Side-chain substitutions in a minibinder against an SRPBCC family protein

The target is an SRPBCC family protein from Nesterenkonia, with the sequence: MSPVPQQPVPTGEEPGASTPEQPEEIPAGKHVRSYRITIQAPAAELYALVADPHRHHEFDGSETVRPSAVGPHRLEQGSRFSVHMKKYGVPYRLPLRVTQAVSPAPGRTGVLEWRQPTGHRWRWEFTADDDAGSPRTVVTESYDASSQNRLVRTLLGAAGIPAENARSIRASLQRLRQSF

Its site combines strands and loops bearing aromatic and basic side chains with a largely hydrophobic helical surface. The 68-residue binder starts as the current lead, with the sequence: MSELDKAKEEVREKAKEYQDSYDEPDNDKKAAELVEAYFAVKDVAKKEGVDVEKLEELLYKLLPWFNQ

The predicted pose of the binder on its target:
Amino acid sequence: MSPVPQQPVPTGEEPGASTPEQPEEIPAGKHVRSYRITIQAPAAELYALVADPHRHHEFDGSETVRPSAVGPHRLEQGSRFSVHMKKYGVPYRLPLRVTQAVSPAPGRTGVLEWRQPTGHRWRWEFTADDDAGSPRTVVTESYDASSQNRLVRTLLGAAGIPAENARSIRASLQRLRQSF
Amino acid sequence: MSELDKAKEEVREKAKEYQDSYDEPDNDKKAAELVEAYFAVKDVAKKEGVDVEKLEELLYKLLPWFNQ
């Protein structure tokens, strides 16, 4: 009876010269900020996590989403939900309406998209990209102001909101990856 | 009621009207009114000597959902 060779448990990170993959900004059109990252997890699992508003606080990179939400535990097109927020010491509730909910499947990118009162949309995309039989997903998160009222968009642009949201996207994708 | 307090109340009123008109044909007009009121608060606050950091805090507290 031969002993099974013991594999070293890989650390979650390499020494500083080879950091974990960072989110990459991708071209997405006028008034859209999009980032993607590759995560070693099944697309369906990642989709289910984002489709549950009660779990958004687990990966939210803006540090504003509280652990409280109202809505279904699996979002569908037309779902309404709200998340409890706190920013600069001010609590508020953000009401949201799902505009797309497409489950990922072989050959089909999963999509979760919702609109908030200011008219811009948040969109998540989950494309399976398995590697040698290991589950792997390209995850994209977008801040999409292309259909936002132009005067509101101009005001938010002058206030630096798209740049702030781009930083939040990068942080959310990193936190999501670290959870797997 | 101070000039700043009046300007802040106008933003609250226009923000409610904008939100209430979200799916209505006049939403663009309500958006323009809200933007005008928002900049009026900034102008009044600057005239009254409110410093930049306190002005940003004031605006966030006035419309927290607007800066999301």
């Amino acid at each position: 009876m031969s002993p099974v060779p013991q594999q070293p448990v890989p650390t979650g990170e390499e020494p500083g010269a080879s950091t974990p993959e960072q989110p990459e900004e991708i071209p997405a059109g006028k008034h859209v900020r999009s980032y993607r990252i590759t995560i070693q997890a099944p697309a369906a699992e990642l989709y289910a996590l984002v489709a549950d508003p009660h779990r958004h606080h687990e990966f939210d990179g803006s540090e504003t989403v509280r652990p409280s939400a109202v809505g279904p535990h699996r979002l569908e097109q037309g779902s309404r939900f709200s998340v409890h927020m706190k920013k600069y010491g001010v609590p508020y509730r953000l009401p949201l309406r799902v505009t797309q909910a497409v489950s990922p499947a072989p050959g089909r990118t999963g999509v979760l998209e919702w609109r908030q009162p200011t008219g811009h949309r948040w969109r998540w995309e989950f494309t399976a990209d398995d590697d040698a039989g290991s589950p792997r997903t390209v995850v994209t998160e977008s801040y999409d102001a292309s259909s936002q009222n132009r005067l509101v968009r101009t005001l938010l642009g002058a206030a630096g909101i798209p740049a702030e949201n781009a930083r939040s996207i990068r942080a959310s994708l990193q936190r999501l990856r670290q959870s797997f | 009621m101070s000039e700043l307090d009046k300007a802040k109340e106008e933003v609250r009123e226009k923000a409610k009207e904008y939100q209430d008109s979200y799916d209505e044909p006049d939403n663009d007009k309500k958006a323009a009114e809200l933007v005008e009121a928002y900049f009026a608060v900034k102008d009044v606050a600057k005239k009254e000597g409110v410093d930049v950091e306190k002005l940003e805090e004031l605006l966030y507290k006035l419309l927290p959902w607007f800066n999301q």

All structures and binding effects described here are computed predictions, not experimental findings. Residues belong to the binder unless assigned to the target.

1. Q19Y+Y22F replaces Gln19, which grazes target Pro117, and Tyr22, which hydrogen-bonds to target Arg115 and Gln116. The modelled complex appears far more stable, and this design becomes the current lead. Tyr19 rests against target Pro117, while Phe22 gives up the hydrogen bonds but adds target Thr118. Aromatic coverage of this loop may outweigh the lost bonds.

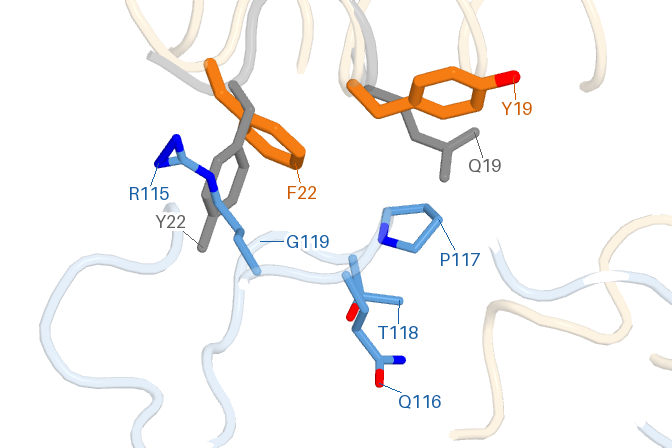
Q19Y+Y22F beside target Arg115 and Pro117, with old side chains gray, new ones orange and target residues blue. In every panel, a dashed line is a polar contact in that particular model; the text counts only contacts that most of the models share.

2. Y18F+A45G+P64V alters Tyr18, hydrogen-bonded to the backbone of target Thr118; Ala45, without lasting contact; and Pro64, against target Val90 and Tyr92. Predicted binding is greatly weakened. Phe18 loses the bond, Val64 moves toward target Lys87 and Tyr88, and the binder shifts. Losing either the hydroxyl or backbone rigidity could be responsible.

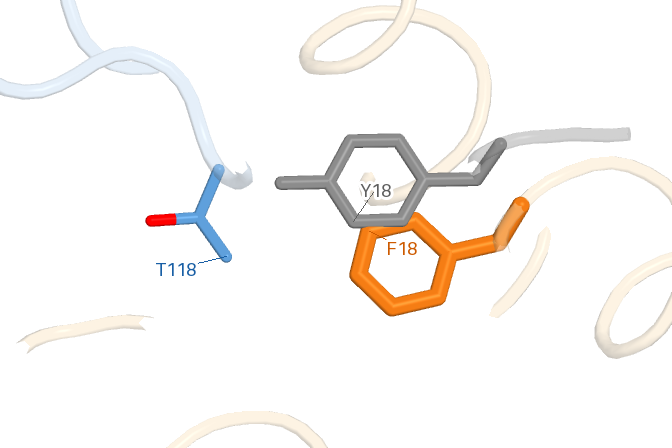
Y18F beside target Thr118.

3. F66L+Q68N changes Phe66, which meets target Thr118, Val152, Leu155 and Leu156, and Gln68, whose side chain hydrogen-bonds to target Thr64 and Tyr92. In brief, the prediction is far worse. The binder cannot be placed reliably, so contacts offer no explanation.

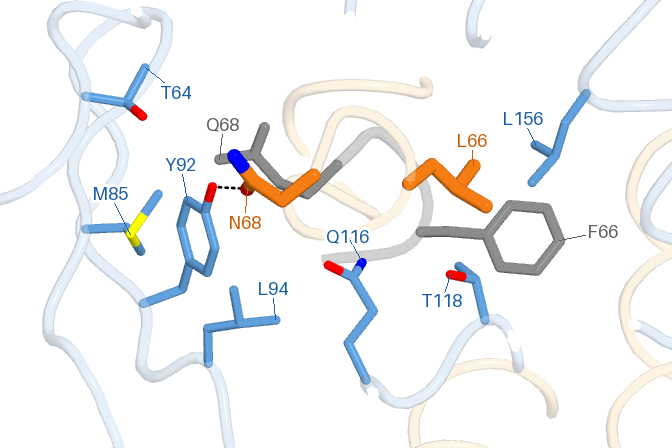
F66L+Q68N with target Thr64, Tyr92 and Leu156.

4. W65R+F66L replaces Trp65, lying against target Tyr92, Pro117 and Thr118, together with its neighbour Phe66. The modelled complex appears less stable than with the current lead. Arg65 only brushes target Tyr92 and Leu66 holds no lasting contact, suggesting that the aromatic pair helps seat the binder's terminal loop.

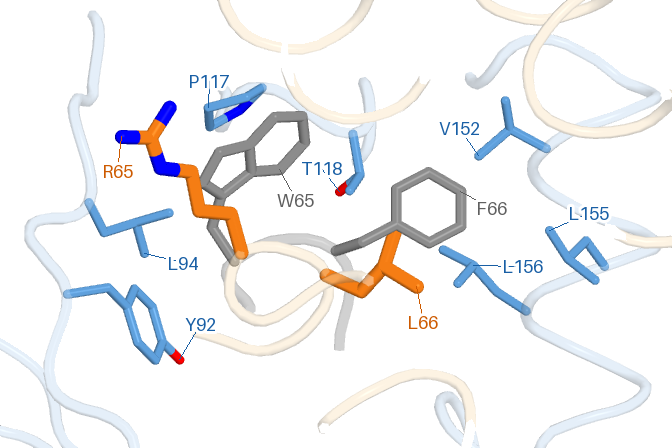
W65R+F66L with target Tyr92, Pro117 and Leu155.

5. W65P changes only the tryptophan spanning target Tyr92, Pro117 and Thr118. Predicted binding is weakened. Pro65 skims target Pro91 and Tyr92, the binder moves, and Phe66 leaves target Thr118 and Leu156. Proline probably lacks the broad, flat surface needed here.

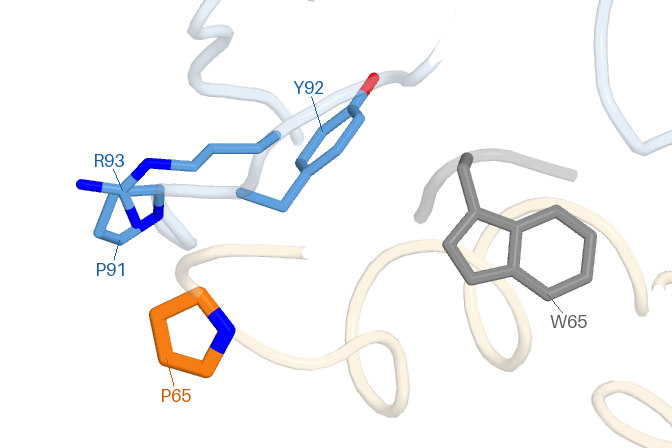
W65P beside target Pro91 and Tyr92.

6. A32T+Y60M+Q68N alters Ala32, grazing target Leu151; Tyr60, against target Lys87, Tyr88 and Val90; and Gln68, bonded to target Thr64 and Tyr92. In a word, the prediction is better, and all three are carried forward. Thr32 hydrogen-bonds to target Asn149 and meets its Leu151, Met60 makes only light contact, and Asn68 keeps a backbone bond to target Gln116. The new anchor on helix 2 plausibly helps, although its contribution is not isolated.

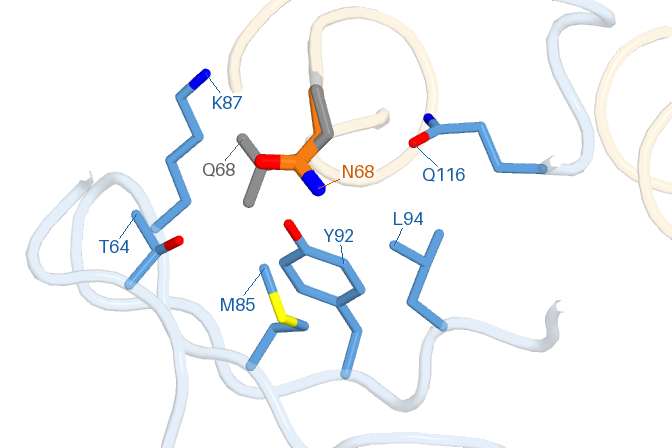
Q68N with target Thr64, Tyr92 and Gln116.

7. Y19K+W65P+F66L replaces the terminal loop's aromatic pair and Tyr19, which now bonds to the backbone of target Arg93 and covers its Pro95 and Pro117. The modelled complex appears far less stable. Lys19 makes no persistent contact, although Pro65 and Leu66 still reach the target. Removing three aromatic side chains likely sacrifices too much buried surface.

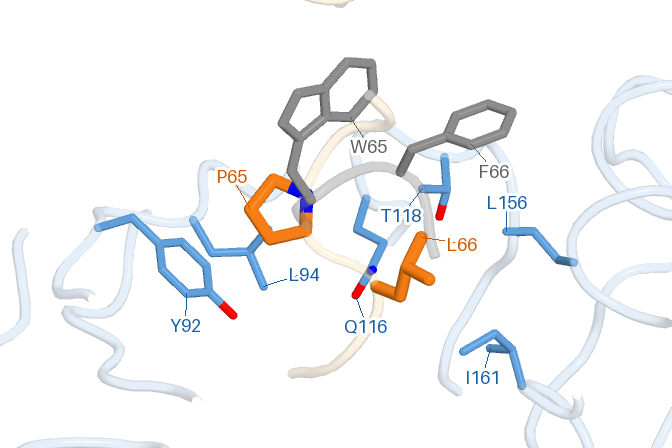
W65P+F66L with target Tyr92, Gln116 and Ile161.

8. T32I+Y38P+P64G changes Thr32, bonded to target Asn149; Tyr38, against target Leu155; and Pro64, against target Val90 and Tyr92. Binding is predicted to weaken sharply, and no dependable arrangement emerges. Proline may disrupt helix 2, glycine may loosen the loop, and isoleucine has no hydroxyl to offer.

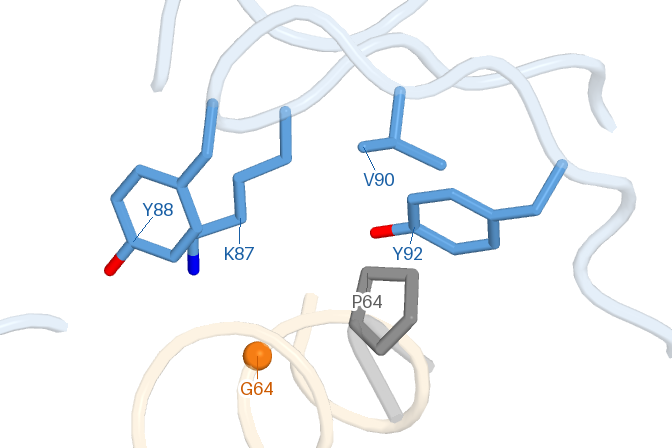
P64G beside target Val90 and Tyr92.

9. F22Y+V35L alters Phe22, seated on target Pro95 to Arg97 and Arg115 to Pro117, and Val35, against target Leu151 and Val152. The computed verdict is far worse. With the binder's placement uncertain, crowding by either larger side chain is only a conjecture.

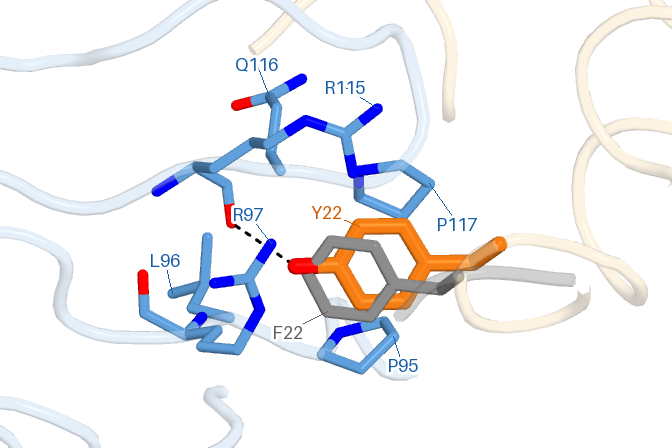
F22Y with target Pro95, Arg115 and Pro117.

10. N27E replaces Asn27 of helix 2, which hydrogen-bonds to target Arg115. The modelled complex appears more stable, and the substitution joins the current lead. Glu27 and Asp23 both gain salt bridges to that arginine, so the extra negative charge seems to complement this basic patch.

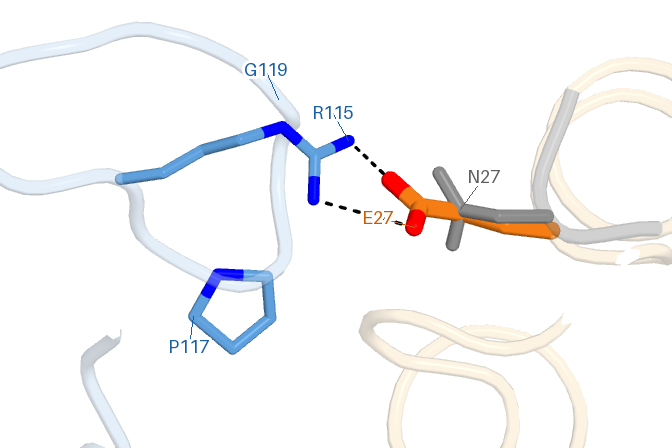
N27E beside target Arg115.

11. W65P+N67L changes Trp65, still on target Tyr92, Pro117 and Thr118, and Asn67, which bonds to target Lys87 and touches its Tyr88 and Ile161. Predicted binding is weakened. Pro65 moves to target Lys87, Tyr88 and Val90, and Leu67 to target Thr118. The loss is consistent with that of W65P alone.

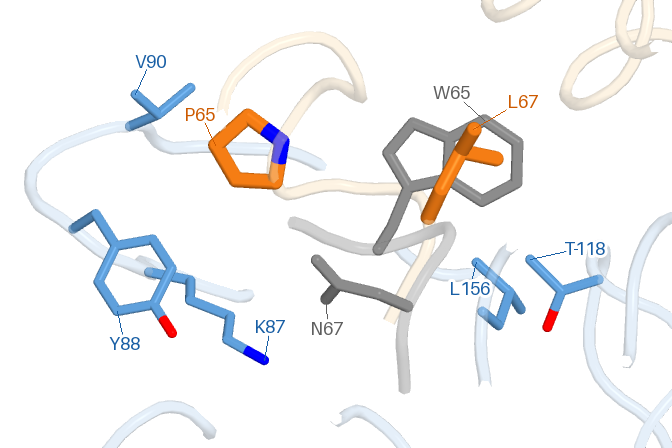
W65P+N67L with target Lys87, Tyr88 and Thr118.

12. N67L alone removes the amide that bonds to target Lys87. In a word, the prediction is neutral, and the current lead stands. Leu67 retains the backbone bond to that lysine, suggesting that the amide is dispensable and that W65P drives the preceding loss.

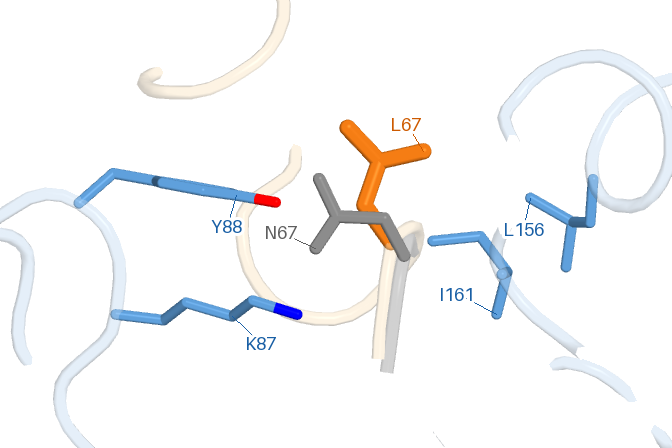
N67L with target Lys87, Tyr88 and Ile161.

13. Y18F+W65P+F66L alters Tyr18, bonded to the backbone of target Pro117 and Thr118, and the aromatic pair that also meets this loop. The modelled complex appears far less stable. Phe18 keeps its packing but loses the bonds, while Pro65 retains only target Tyr92 and Leu66 only target Thr118. Polar and nonpolar losses probably compound.

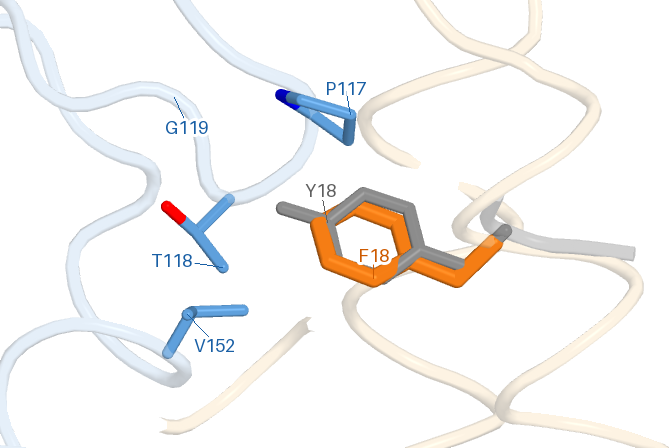
Y18F with target Pro117, Thr118 and Val152.

14. P64V+N67L replaces Pro64, on target Val90 and Tyr92, and Asn67, bonded to target Lys87. Predicted binding is greatly weakened. The binder shifts, Val64 meets target Tyr88, Leu67 loses its backbone bond, and Trp65 leaves target Pro117 and Thr118. Since N67L alone is neutral, the likely cause is loss of the proline that shapes the loop.

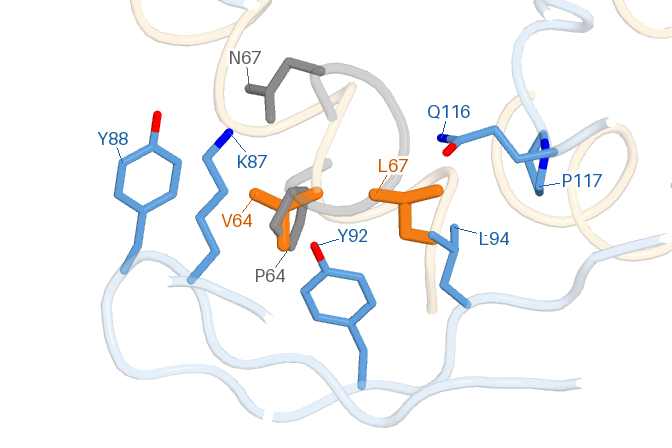
P64V+N67L with target Lys87, Tyr88 and Tyr92.

15. V35A+F66L changes Val35, against target Leu151 and Val152, and Phe66, against target Thr118, Val152, Leu155 and Leu156. The computed verdict is better, and both are kept. Ala35 retains target Leu151, Leu66 makes only glancing contacts, and Phe39 gains target Leu151, Thr154 and Leu155. Smaller side chains may let helix 2 settle closer. Unlike the earlier F66L trials, this one leaves the rest of the terminal loop unchanged.

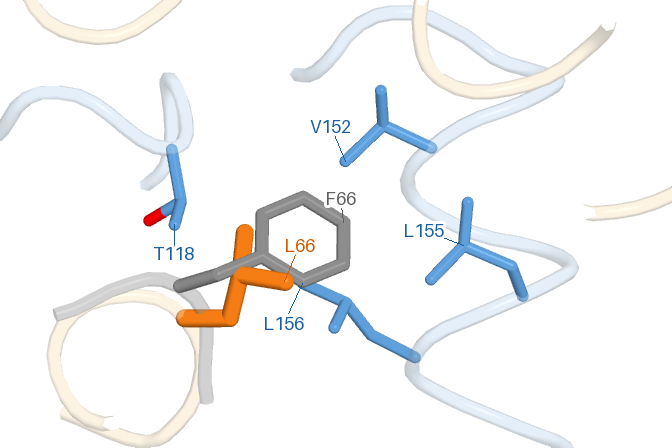
F66L with target Thr118, Leu155 and Leu156.

The best design overall carries Q19Y+Y22F+N27E+A32T+V35A+Y60M+F66L+Q68N and is predicted to bind far better than the start, through a confidently modelled interface. Its sequence is: MSELDKAKEEVREKAKEYYDSFDEPDEDKKATELAEAYFAVKDVAKKEGVDVEKLEELLMKLLPWLNN

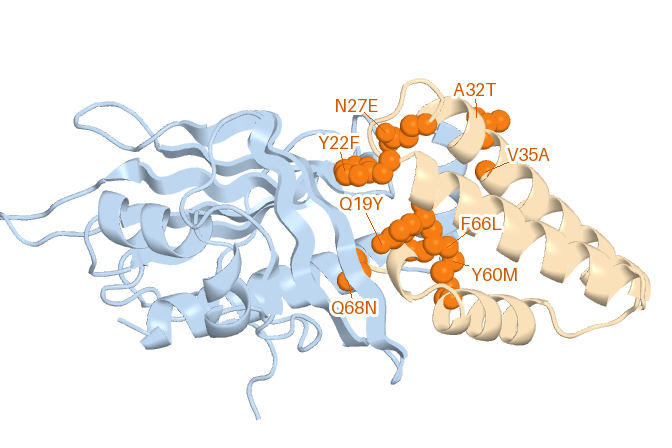
The final complex, with the target pale blue, the binder pale orange and side chains differing from the start as orange spheres.

The predictions favor aromatic side chains around target Pro117 and Thr118, supplied by the binder's Tyr18, Tyr19, Phe22 and Trp65, with Pro64 apparently holding the terminal loop in shape. They also favor acidic residues at binder positions 23 and 27 facing the target's arginines, hydrogen-bonding groups at 28 and 32 for target Asn149, and Tyr38 and Phe39 against the hydrophobic helical surface. Position 67 tolerates leucine, whereas leucine at 66 is favored only in the design that also has Ala35. They argue against replacing Trp65 or Pro64 and, less certainly because these substitutions come only in combinations, against removing the Tyr18 hydroxyl, enlarging residues 22 and 35, or placing proline within helix 2.